Client: The site on this Lichtheimiaceae profilin has a histidine sitting on a helix among nonpolar side chains. What can a small helical binder do there?
The target: MSWQQYVDENLIGTGNVSQAGIFGLKDGSPWATSPSFEVKSSDIKKIIAGFHDQGISLHMSGIHVAGVMYSVIKADNLSIYGKKGTSGVCIAKTEQCLVIGVYKEGIEIGNCAKTVEQMADFLRQKNY
The starting binder: SALEEEIEEVENLLKEIEMLLEKYRKMKEAGEDDPEIDIIIAYLERAERDFRRKLEELEAEAQ

Backbone model:
């Protein structure tokens, strides 16, 4: 299964995630993204750096994803969650990549988070 | 030294966490009942405990 199939089928296809992408940790480059989900590599690199301080640095700058700024509501070594109104972002880190899911009005944060975390767990089991 | 730099980084991080906790605790005391404030406070308190533990470990290494 390709990286694009993971995004299309296991993230977007669940109905629990409005936009999604998988990004490499080494350089922040996209491995696959849903249509029109364009995230700058510079923004990905700032998110990656935020895992080193459990998201504290992102409290100051905000989480910037695809032109939207989210406020950190929760973070640890493996996950960062952000919110903006009725929308939000769930981010999980594996050994090699980030899994990012965005939810919008009509989708619950818990369902988005579960979908993103399950993909990350699957990738970790595959040594990604 | 690298160890002294790491200690300073963790100390600065703890100061930032304390400032954030003061901010959100004051919002809660002022009557903000947004459930996100409680979530943020709990996460910051856990982060504070984790980094205080790390600082203790680093200071022990420096002796």
């Amino acid at each position: 299964m390709s990286w694009q199939q993971y995004v299309d089928e296991n993230l977007i296809g669940t109905g629990n995630v409005s936009q999604a992408g998988i990004f490499g940790l080494k350089d922040g480059s996209p491995w696959a993204t849903s249509p029109s989900f364009e995230v700058k590599s510079s923004d990905i690199k700032k998110i990656i750096a935020g895992f080193h301080d459990q998201g504290i640095s992102l409290h100051m700058s905000g989480i910037h994803v695809a032109g939207v700024m989210y406020s950190v509501i929760k973070a640890d070594n493996l996950s960062i969650y952000g919110k903006k109104g009725t929308s939000g972002v769930c981010i999980a880190k594996t050994e090699q990549c980030l899994v990012i899911g965005v939810y919008k009005e009509g989708i619950e944060i818990g369902n988005c988070a579960k979908t993103v975390e399950q993909m990350a767990d699957f990738l970790r089991q595959k040594n990604y | 030294s690298a160890l002294e730099e790491e200690i300073e980084e963790v100390e600065n991080l703890l100061k930032e966490i304390e400032m954030l906790l003061e901010k959100y605790r004051k919002m809660k005391e002022a009557g903000e009942d947004d459930p996100e404030i409680d979530i943020i406070i709990a996460y910051l308190e856990r982060a504070e405990r984790d980094f205080r533990r790390k600082l203790e470990e680093l200071e022990a290494e420096a002796q």

Consultant: That is the target's H59, beside I56 and M60, with I73, K74 and K83 on nearby strands and Q54 in a loop. All structures and outcomes here are computed, not measured.

The binder's first helix lays L13 against target D53 and I56, I17 against I56, and L20 against H59 and M60. On its second helix, I40 meets target I73, F51 meets D53 and Q54, and Y43, R46 and D50 supply hydrogen bonds.

Client: What do E36L, I39L and A47R do to the binder?

Consultant: They are predicted to destabilize the complex severely, leaving no reliable pose. Leucine cannot keep E36's salt bridge to target K83, and arginine may crowd the spot where A47 grazes target Q54 and I56.

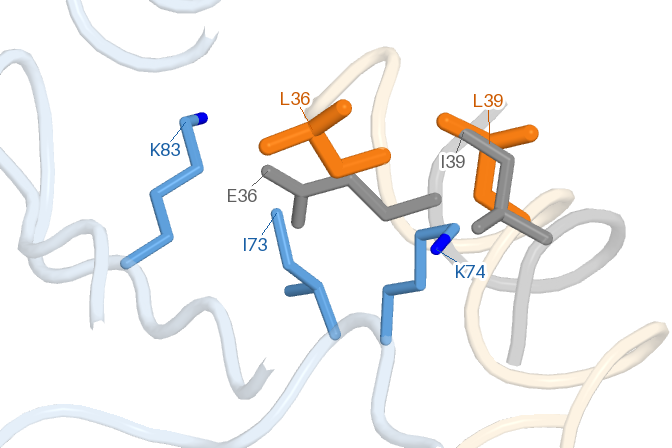
E36L and I39L near target I73, K74 and K83, with old side chains gray, new ones orange and target residues blue. These views use one predicted model apiece and draw its polar contacts as dashes; only those that persist from model to model count as bonds in the text.

Client: And I39P with L44N?

Consultant: Strong destabilization is predicted. The binder docks differently, with P39 against target K74 and N44 hydrogen-bonded to I73's backbone. Both original residues touch the target only lightly, but proline probably disturbs the helix.

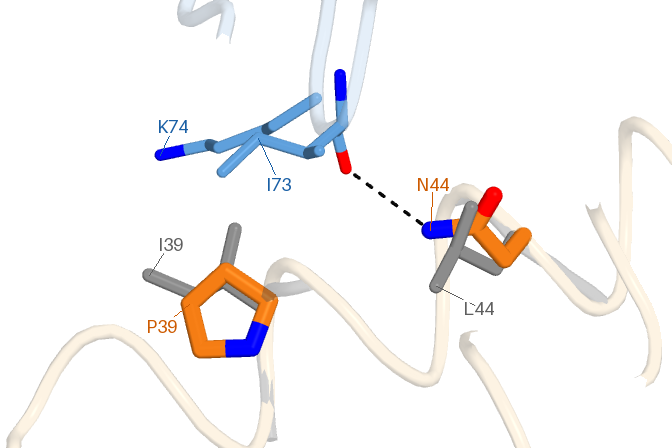
I39P and L44N near target I73 and K74, with the old binder overlaid on the new pose.

Client: How about I17A, Y24F and L44S?

Consultant: This candidate is predicted to destabilize the complex greatly, and its placement is uncertain. Binder I17 rests on target I56, while L44 and Y24 brush H59, so the smaller alanine and serine may leave that patch underfilled.

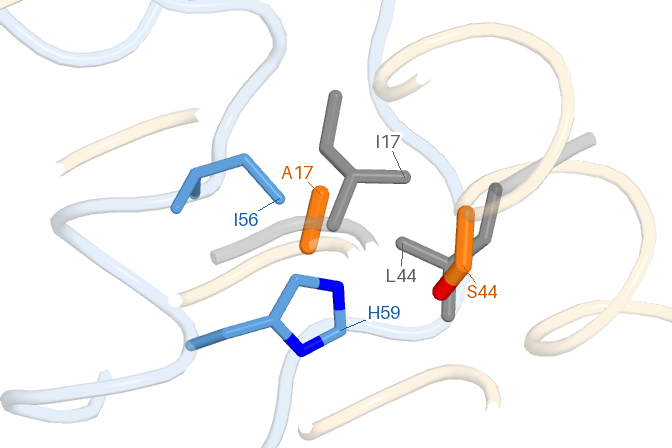
I17A and L44S beside target I56 and H59.

Client: What about E9R and Y43S?

Consultant: They are predicted to stabilize the complex, making this the current lead. Tyrosine hydrogen-bonds to target H59 and Q54's backbone and also touches V72, K74 and A75. Serine keeps the K74 contact and bonds to A75's backbone, while binder L44 settles onto H59 and R9 just reaches target H52. Removing the ring may let the helix seat better, though either edit could be responsible.

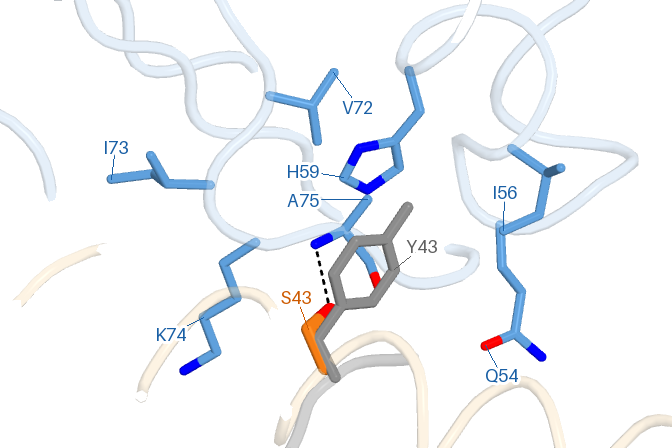
Y43S among target Q54, H59, K74 and A75.

Client: From there, L44I and F51A?

Consultant: The prediction is a large destabilization. I44 still meets target H59, but alanine loses F51's contacts with D53 and Q54. Binder I39 gains contact with target I73 as E36 loses it, and the S43 and D50 hydrogen bonds vanish. Perhaps the ring helps hold the helix in place.

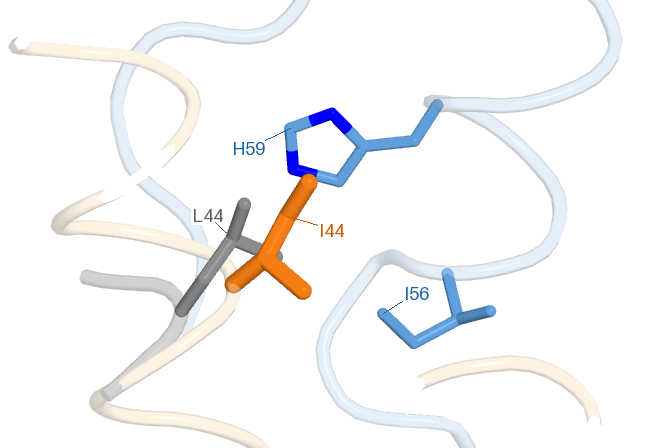
L44I beside target I56 and H59.

Client: Suppose L13K, I39F and S43A?

Consultant: They are predicted to destabilize the complex sharply, with no dependable docking. Lysine puts a charge where leucine covers target I56, phenylalanine adds bulk near I73, and alanine lacks serine's hydroxyl.

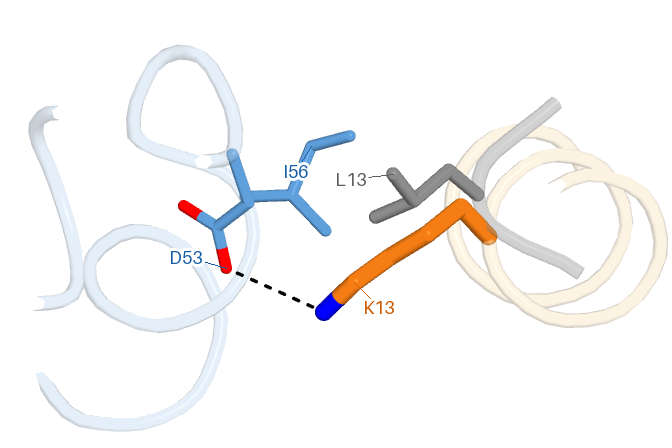
L13K beside target D53 and I56.

Client: R46K with A47L?

Consultant: Heavy destabilization is predicted, and the pose is unresolved. Both original residues only skim the target, R46 at K74 and A47 at Q54 and I56. Lysine keeps the charge, so leucine's bulk is a plausible but unproven cause.

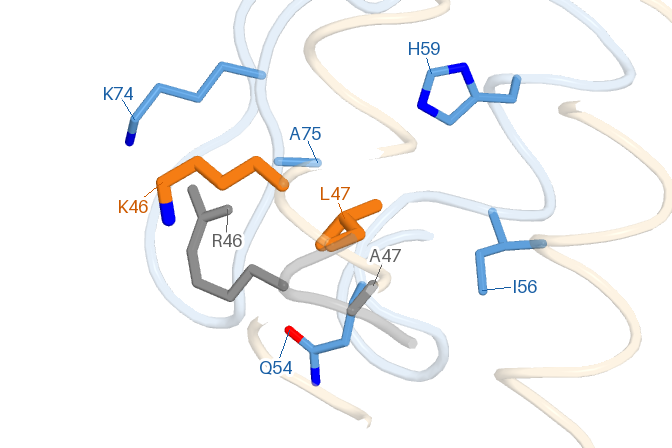
A47L and R46K near target Q54, I56, K74 and A75.

Client: What happens with N12S, E16K and E48Q?

Consultant: The trio is predicted to stabilize the complex and becomes the current lead. Where E16 grazes target I56, K16 lies against it, presumably through its hydrocarbon stem. Binder positions 12 and 48 make no steady contact before or after, though their contribution cannot be excluded.

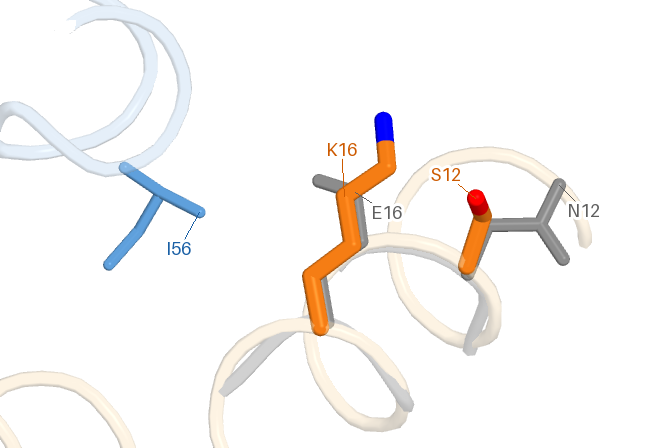
E16K and N12S, with target I56.

Client: And I39Y, R46K and A47Y?

Consultant: These are predicted to destabilize the complex badly, and no trustworthy pose emerges. In the current lead, A47 sits against target Q54 and I39 brushes I73 and K74, so the tyrosines may simply not fit.

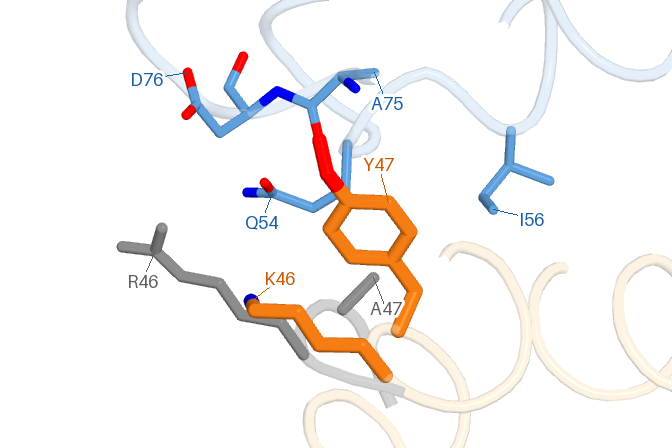
A47Y and R46K near target Q54, I56, A75 and D76.

Client: How do L13Y, M19F and A47P fare?

Consultant: A major destabilization is predicted, without a settled binding mode. Rigid rings replace L13, against target D53 and I56, and M19, now against M60. Proline may also kink the second helix beside target Q54.

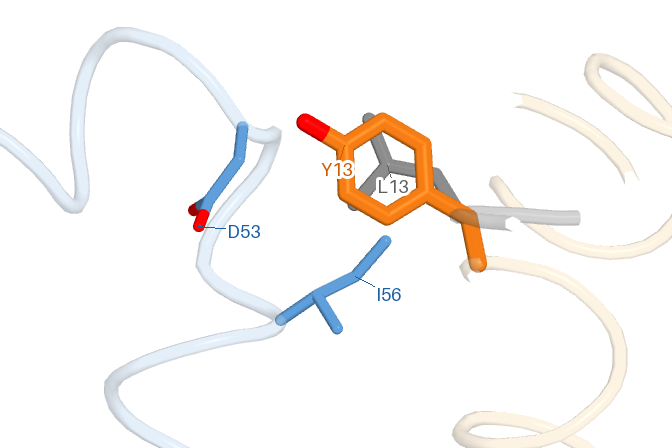
L13Y beside target D53 and I56.

Client: What about L13I and E36I?

Consultant: Together they are predicted to stabilize the complex, and the current lead takes both. I36 gives up the salt bridge but contacts target I73 and K83, suggesting that nonpolar contact can replace the charge pair. I13 keeps target D53 while losing I56, and binder R9 gains a hydrogen bond to H52's backbone.

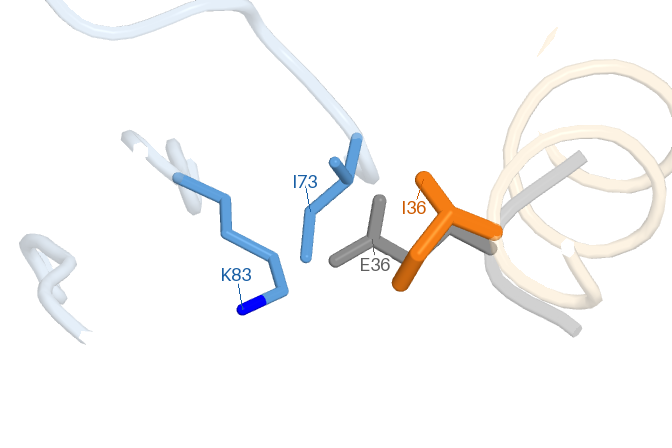
E36I beside target I73 and K83.

Client: R9I, K16R and L44Q?

Consultant: They are predicted to destabilize the complex markedly, in an altered pose. I9 loses arginine's bond to target H52, and R16 leaves I56 for H59's backbone. Q44 trades leucine's H59 contact for bonds to the backbone of target V72 and I73, which apparently do not compensate.

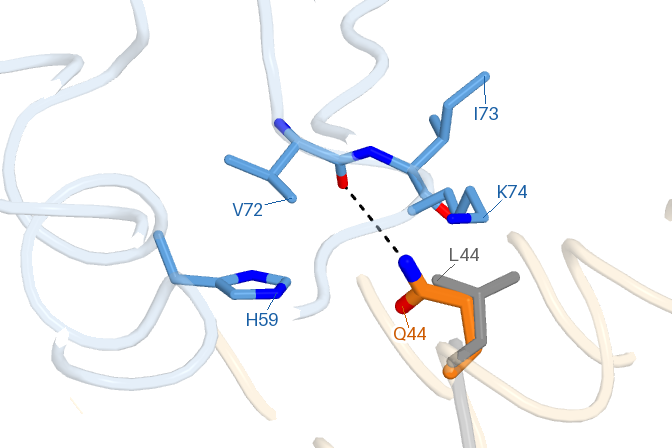
L44Q near target H59, V72, I73 and K74, with the old binder overlaid on the new pose.

Client: What do E5R, K15R and E22R change?

Consultant: Predicted stability is essentially unchanged, so the current lead stays. None of these positions steadily touches the target, before or after. Binder R9's bond to target H52 disappears, suggesting it is dispensable.

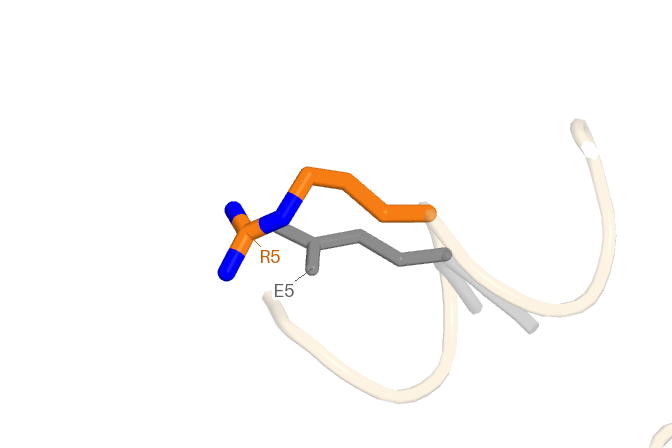
E5R, with no target residue close enough to draw.

Client: And I13M, M19W and L44A?

Consultant: The complex is predicted to be greatly destabilized, with the binder's position in doubt. The edits alter contacts with target D53, M60 and H59 respectively. Tryptophan may be too large, and alanine too short.

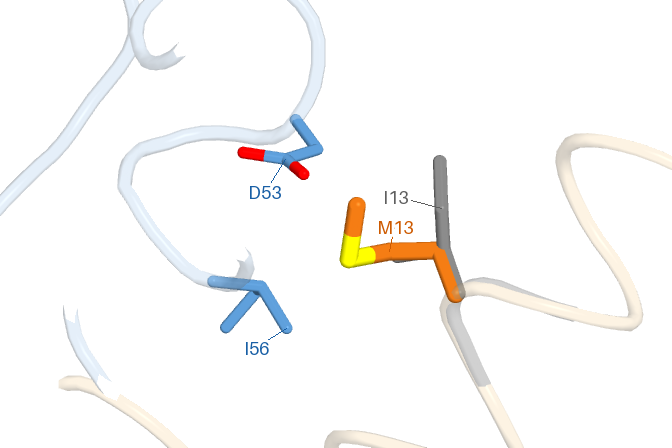
I13M near target D53 and I56, with the candidate overlaid on the earlier pose.

Client: How about R9Q, I40A and L44H?

Consultant: This set is predicted to destabilize the complex severely. The binder moves: Q9 loses target H52, A40 leaves I73 and grazes N10, and H44 abandons H59 for the target's E9 backbone and T14. Losing two large nonpolar side chains probably unseats the second helix.

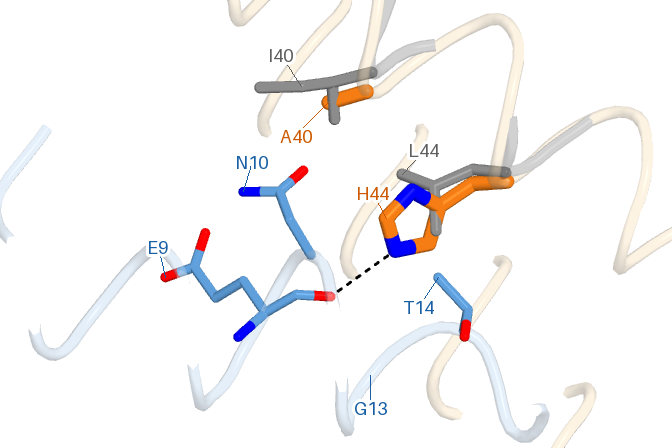
L44H and I40A near target E9, N10, G13 and T14, with the old binder overlaid on the new pose.

Client: I39L, L44A and F51L?

Consultant: Pronounced destabilization is predicted, and no pose is convincing. Everything stays nonpolar, but the side chains facing target H59 and the D53 and Q54 pair shrink, suggesting that size and shape matter too.

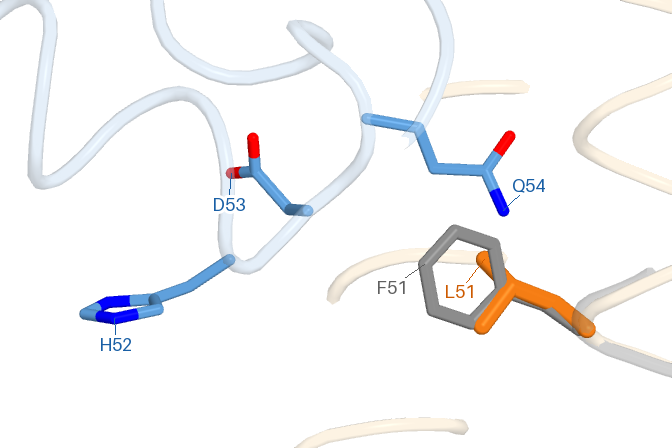
F51L near target H52, D53 and Q54, with the candidate overlaid on the earlier pose.

Client: And M19R, R46W and F51M?

Consultant: They are predicted to destabilize the complex strongly, leaving the docking uncertain. Arginine brings charge to target M60, tryptophan replaces R46 and its bond to A75's backbone, and methionine removes the ring against D53 and Q54. Any of these could contribute.

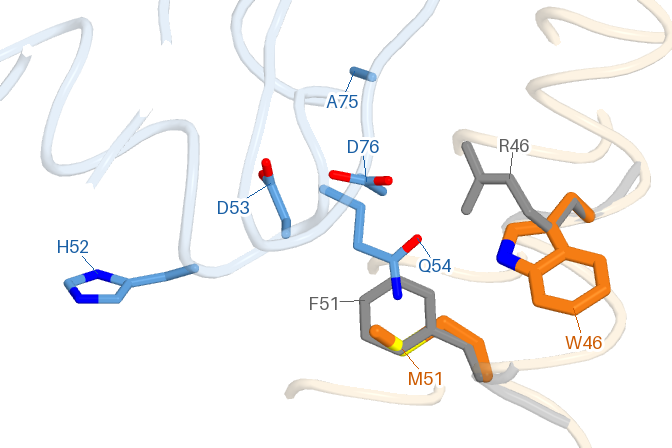
R46W and F51M near target D53, Q54 and A75, with the candidate overlaid on the earlier pose.

Client: Which design is best overall?

Consultant: The one carrying E9R, N12S, L13I, E16K, E36I, Y43S and E48Q. It is predicted to form a far more stable complex than the start, with a confidently modelled interface.
Its sequence: SALEEEIERVESILKKIEMLLEKYRKMKEAGEDDPIIDIIIASLERAQRDFRRKLEELEAEAQ

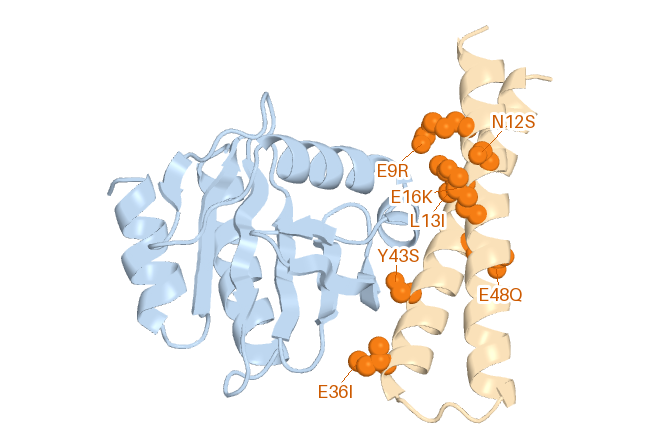
The final complex, with the target pale blue, the binder pale orange and side chains that differ from the start as orange spheres.

Client: So what does this target want?

Consultant: The predictions favor nonpolar cover for target I56, H59 and M60, from binder I17, M19, L20, L44 and the stem of K16. They favor isoleucines at binder positions 36 and 40 against target I73, and I13 and aromatic F51 against D53. Small residues suit binder positions 43 and 47, while S43 and R46 bond to target A75's backbone and D50 to Q54.

They disfavor replacing L44 or F51, enlarging A47, putting rings at positions 13, 19 or 39, and placing proline in the second helix. Those edits always come with others, so each warning is an inference.